# Designing a minibinder against an Arenibacter heavy-metal resistance protein

The target is a heavy-metal resistance protein from Arenibacter, or possibly one domain of it.

Target sequence: MCKKVFSTLIFIVGFMISVQAQQECSLGIGATESDTIIQIFQLKEEQIANLEEFKAALEIETRLLDEERKNLFENHPQSTPEDLTTLGTKYKVLEERMKQVFKKYDLKLLALFNEKQYQRYVTLCQEVSRQPLVVVRE

Starting minibinder: MEFSVEAVDELFENAGEDLSEVHDFLLENYQKILALSKEEADRLIAVFKKYGKKYKGQQFKDIFFFVKRWLEYGAQQ

All structures and outcomes here were predicted, with designs compared by a computed interface score and nothing confirmed by experiment.

## Helix 4 and its surroundings

The first trial made the binder substitutions G52->A/F65->Y. G52, in helix 3, had no lasting contact with the target, while F65, in helix 4, lay against target F73 and Q78. The variant was superior by the score and became the running best, carrying both changes forward. Y65 kept the ring contacts and added a hydrogen bond to target Q78, and A52 remained off the interface. The new bond was a plausible source of the gain, but alanine also favors helices more than glycine does, and the two effects were not separated.

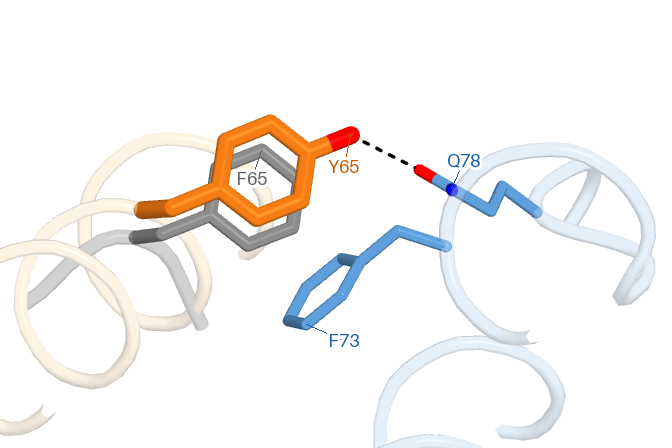
F65->Y beside target F73 and Q78, with the old side chain in gray, the new one in orange and target residues in blue. Here and below, any dashes link polar atoms that lie close in one sampled model; a bond that most other predictions lack is treated as absent in the text.

The second trial introduced Y30->H/D62->S. Binder Y30, in helix 2, had rested on target P81 and T85 and hydrogen-bonded to E82. Binder D62, in helix 4, had formed a salt bridge with target R69, touched F73 and Y91, and hydrogen-bonded to Y91. By the score, the pair was far inferior to the running best. H30 reached only target T85, and S62 kept only the interactions with target Y91. The smaller ring, the missing negative charge or both could have been responsible.

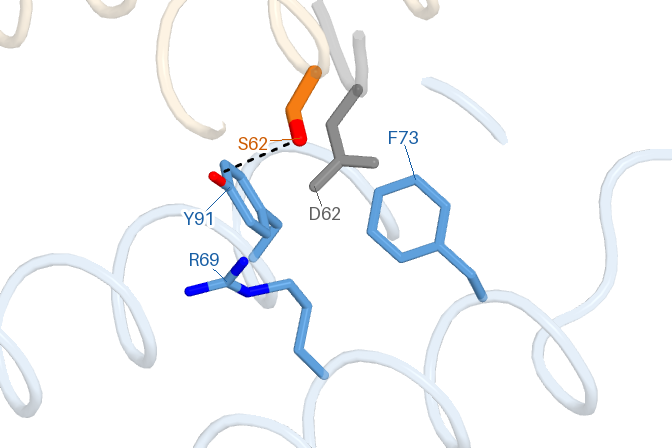
D62->S with target R69, F73 and Y91.

Next came L34->F/R69->S. Binder L34, in helix 2, had touched target P81, while the binder's own R69, in helix 4, had lain against target L84 and hydrogen-bonded to both the backbone and side chain of Q78. This variant was also far inferior. The prediction could not place it reliably, so no new contacts could be assigned. Serine lacks arginine's reach and charge, though the bulkier residue at 34 may have contributed too.

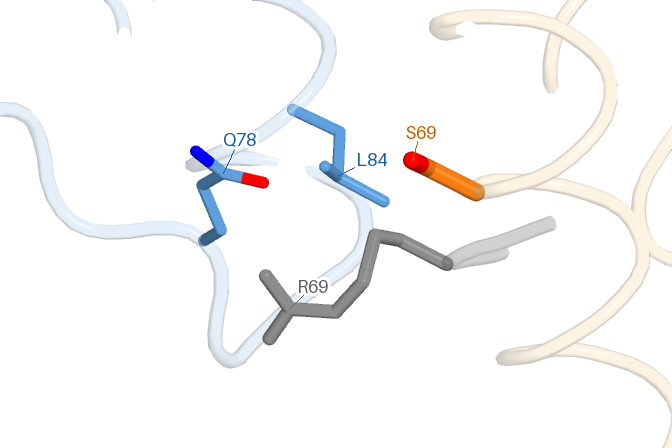
Binder R69->S with target Q78 and L84.

The fourth trial, Y55->F, removed a hydroxyl from a binder loop residue that had no persistent target contact. The score was essentially unchanged, and the substitution was not kept. F55 stayed clear of the target as well, suggesting that the hydroxyl mattered little to the interface.

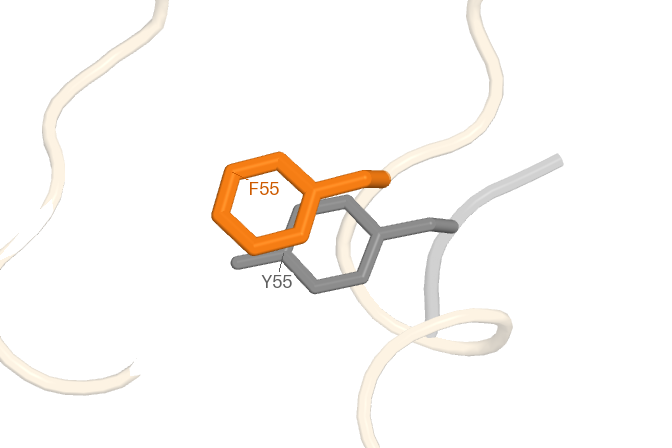
Y55->F, with no target residue near enough to be drawn.

## Around target residues 78 to 85

The fifth trial combined L34->F/W70->F. Binder L34 had contacted target P81. Binder W70, in helix 4, had covered target P81, L84 and T85, with hydrogen bonds to T85 and the P81 backbone. The result was far inferior by the score. F34 still met P81, but F70 touched only L84, and binder L27 and Y30 lost contacts with target T85 and E82, respectively. Phenylalanine has neither tryptophan's breadth nor its ring NH donor, which made position 70 the likelier cause, although it was not changed alone.

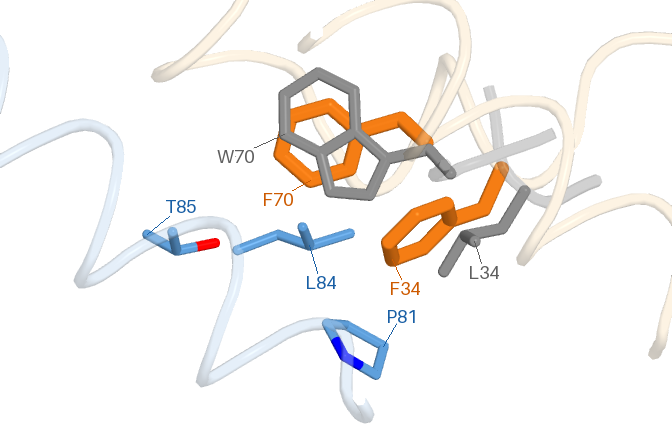
W70->F and L34->F with target P81, L84 and T85.

Y65->E/Y73->R then replaced two rings in helix 4 with charged side chains. Binder Y65 had engaged target F73 and Q78. Binder Y73 had lain across target S79, T80, P81 and L84, hydrogen-bonding to the backbone of Q78 and S79. The score placed this variant far below the running best. E65 made no stable contact, and R73 was left with only P81 and the Q78 backbone. Flexible, charged chains probably covered this uncharged surface less well than flat rings did.

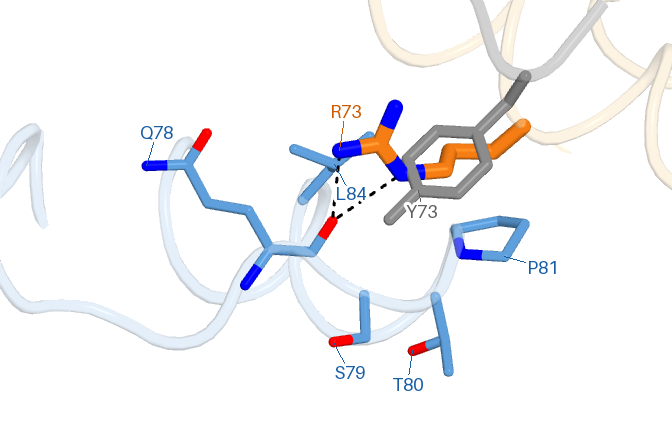
Y73->R with target Q78, S79, T80, P81 and L84.

The seventh trial was R69->L alone, at the binder arginine that bonded to target Q78 and leaned on L84. It proved far inferior by the score. Leucine preserved the L84 contact but could not bond to Q78, and binder L27, Y30 and W70 each lost an interaction. Nonpolar contact alone was evidently insufficient, although the trial could not distinguish among the losses of charge, length and hydrogen bonding.

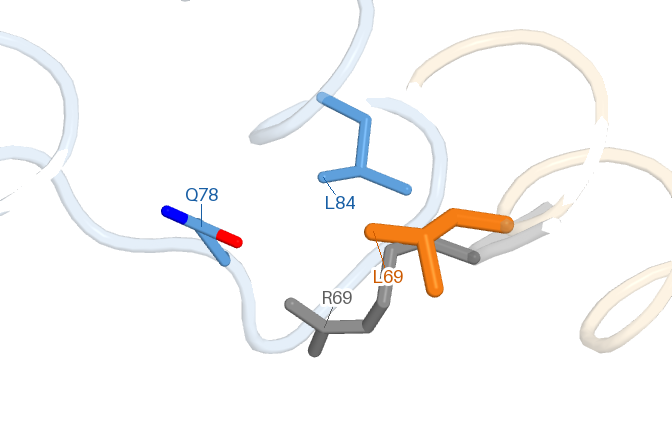
Binder R69->L with target Q78 and L84.

## The helix 2 and helix 4 faces

The eighth trial made H23->F in helix 2, where the binder's histidine had sat against target Y91 and K92. This design was superior by the score and took over as the running best. F23 held both contacts and also reached target G88. Glycine leaves an opening on a helix surface, and a larger, less polar ring probably filled the space between G88, Y91 and the hydrocarbon stem of K92 better. Nearby, binder S20 exchanged its hydrogen bonds to target K92 for one to K99.

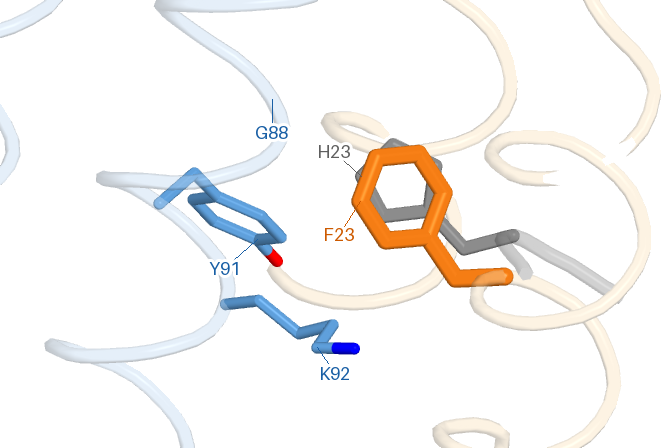
H23->F with target G88, Y91 and K92.

In the ninth trial, R69->K again altered the binder arginine that contacted target Q78 and L84. The variant was about level with the running best and was not adopted. Lysine kept the L84 contact but made neither hydrogen bond to Q78, so those bonds appeared dispensable. Since leucine had also lost them and fared much worse, albeit before F23 was present, a long, positively charged side chain seemed the more likely requirement.

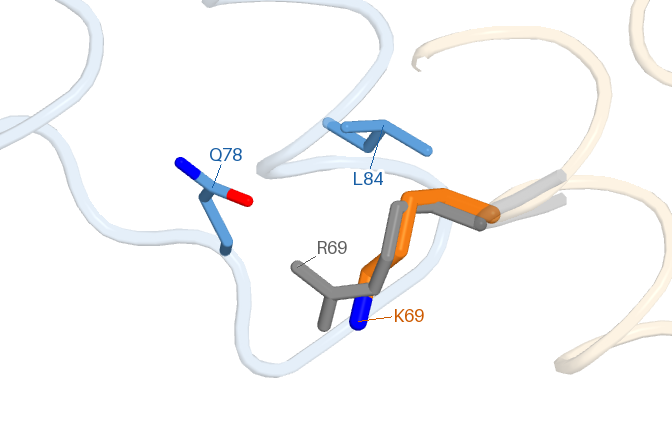
Binder R69->K with target Q78 and L84.

The tenth trial changed helix 4 with Q58->G/F66->R. Binder Q58 had touched target R69, and binder F66 had nestled among target F73, L87, G88 and Y91. By the score, the variant was far inferior. The binder was modelled in a different pose, where G58 had no regular partner and R66 touched target E33, formed a salt bridge with D35 and hydrogen-bonded to T36. Placing a charge in a hydrophobic pocket probably disfavored the original arrangement, though glycine could also have weakened the helix.

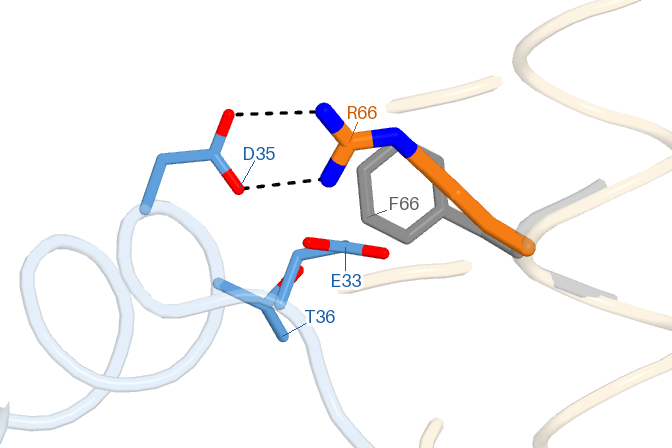
F66->R with target E33, D35 and T36, the old binder superimposed on the new pose.

L34->W/Y65->N followed, affecting the binder leucine on target P81 and the binder tyrosine that lay on target F73 and bonded to Q78. The pair was inferior by the score. W34 still touched just P81, and N65 had no lasting contact, outweighing, it seemed, the P81 contacts that binder W70 regained. Like glutamate earlier, asparagine failed to replace the ring's interactions, but a cost from the bulky tryptophan could not be excluded.

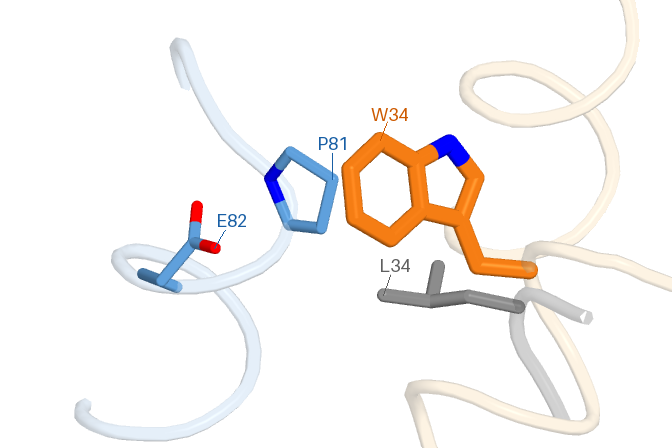
L34->W with target P81 and E82.

## The rim and the end of helix 4

The twelfth trial, E21->Q/A75->K, changed binder residues in helices 2 and 4 that had no consistent target partners. It made no appreciable difference to the score and was set aside. Neither new side chain engaged the target, which probably explained why a more positive charge at these sites had so little effect.

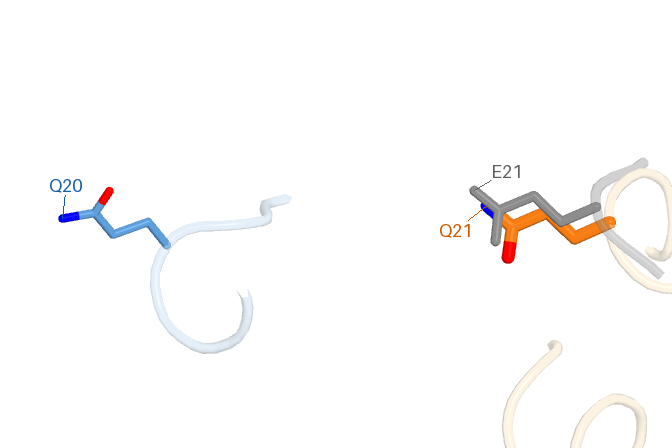
E21->Q with target Q20.

The thirteenth trial paired F23->V/Y73->R. Binder F23 had spanned target G88, Y91 and K92, while binder Y73 had covered target S79, T80, P81 and L84 and bonded to the backbone from Q78 to T80. The outcome was far inferior to the running best. V23 reached only K92. R73 retained many of tyrosine's contacts but lost P81 and the bond to T80, and binder W70 lost its bond to target T85. Both substitutions removed an aromatic surface, and either could have caused the decline.

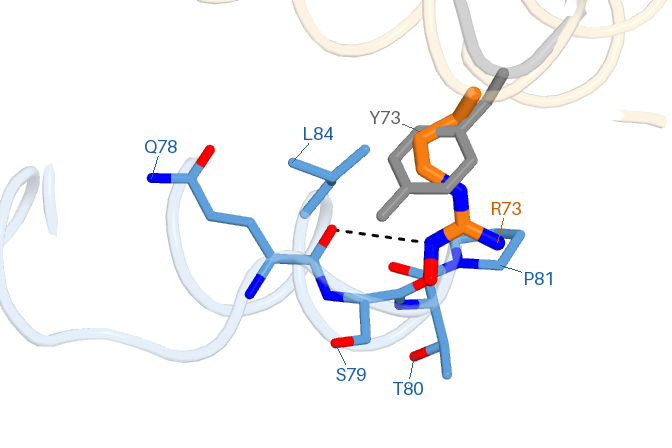
Y73->R with target Q78, S79, T80, P81 and L84.

Then came E21->H/Q59->L. Binder E21 had been free of the target, and binder Q59, in helix 4, had only grazed target Y91 and E95. The score barely moved, so the running best stood. H21 found no partner, whereas L59 settled against Y91 and E95. The binder backbone at A15 and E17 gained hydrogen bonds to target Q23, but binder D18 and S20 lost their links to target K99. These gains and losses may have cancelled.

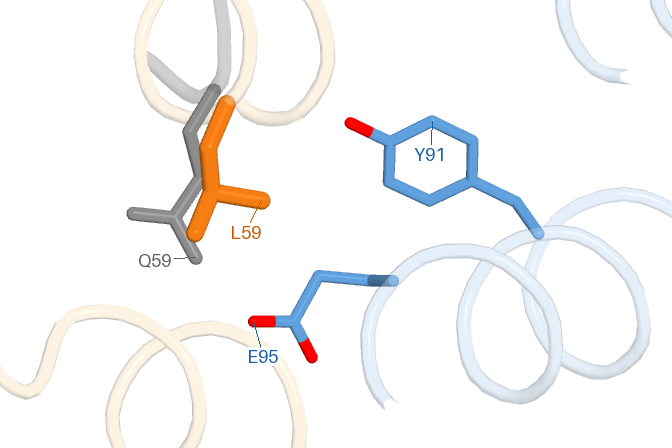
Q59->L with target Y91 and E95.

The fifteenth trial made W70->Q/Y73->H. Binder W70 had rested on target L84 and T85 and bonded to T85, and binder Y73 had covered the target loop at Q78 to T80 along with P81 and L84. The score rated the variant far inferior. No dependable pose emerged from which to read contacts. Both replacements could form hydrogen bonds but offered less nonpolar area, suggesting that polar groups alone could not hold this patch.

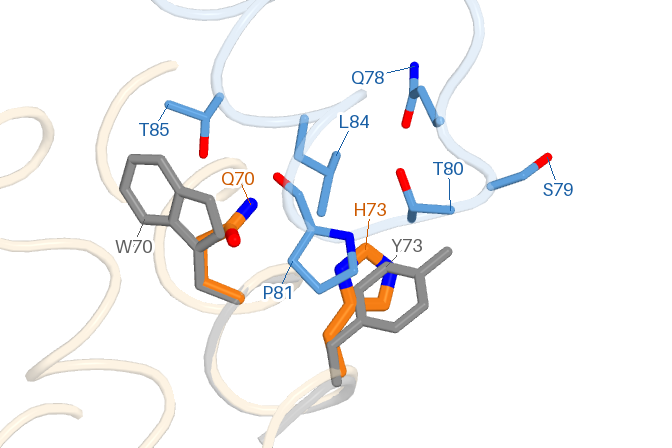
Y73->H and W70->Q with target Q78, S79, T80, P81, L84 and T85, the variant superimposed on the earlier design's pose.

The sixteenth trial, Y73->F, removed just the hydroxyl from the binder tyrosine that lay on target S79, T80, P81 and L84 and bonded to the loop backbone. The variant was on a par with the running best and was not retained. The new phenylalanine lost all those hydrogen bonds yet packed against the same residues. The ring therefore appeared to matter more than the hydroxyl, consistent with the poor showing of the variants carrying arginine or histidine here.

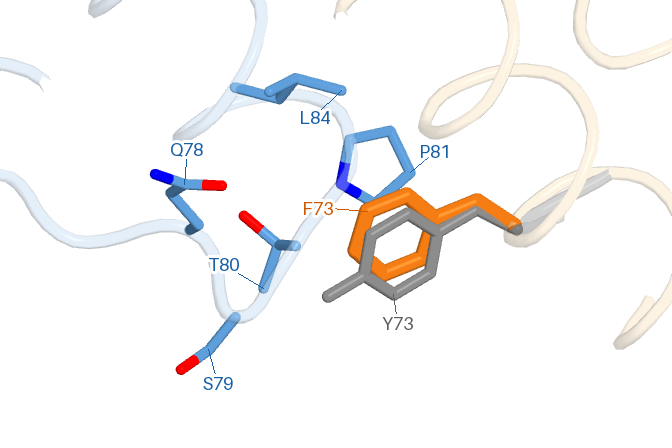
Binder Y73->F with target Q78, S79, T80, P81 and L84, the old binder superimposed on the new pose.

## The whole interface

The best design overall came from the eighth trial and carried H23->F/G52->A/F65->Y. It was far superior to the starting design by the score, and its interface was predicted with confidence.

Final minibinder: MEFSVEAVDELFENAGEDLSEVFDFLLENYQKILALSKEEADRLIAVFKKYAKKYKGQQFKDIFYFVKRWLEYGAQQ

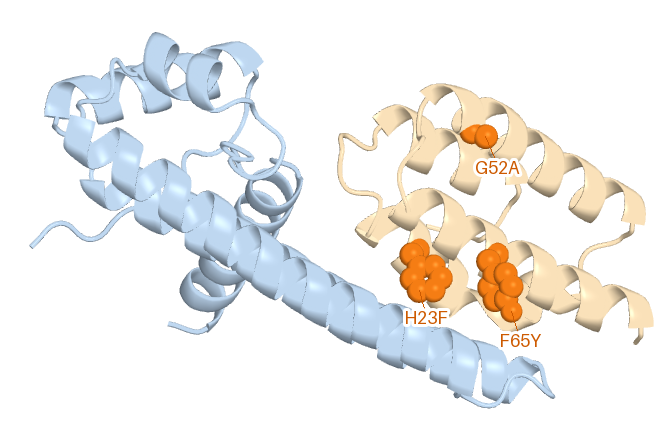
The final complex, with the target in pale blue, the binder in pale orange and side chains that differ from the start as orange spheres.

The predictions favored a largely aromatic face on binder helices 2 and 4. Phenylalanine at binder position 23, over target G88, Y91 and K92, was the only gain traced to a single substitution. The best design also placed Y65 against target F73 and Q78, F66 in the pocket of target F73, L87, G88 and Y91, and W70 on target L84 and T85. Binder position 73 accepted tyrosine or phenylalanine across target S79 to P81 and L84, while binder L27, Y30 and L34 extended the cover along the target helix from K92 to P81.

Around these rings, the modelled interface favored a long, positive side chain, arginine or lysine, at binder position 69. Acidic binder residues met basic target ones, with D62 on R69, D24 on K92, D18 on K99 and E17 on R130, although none of these pairs was tested alone. The substitutions tried at binder positions 21, 55, 59 and 75 made little difference. The predictions argued against leucine at binder position 69 and, on the evidence of paired substitutions, against exchanging the interface rings for smaller or charged side chains.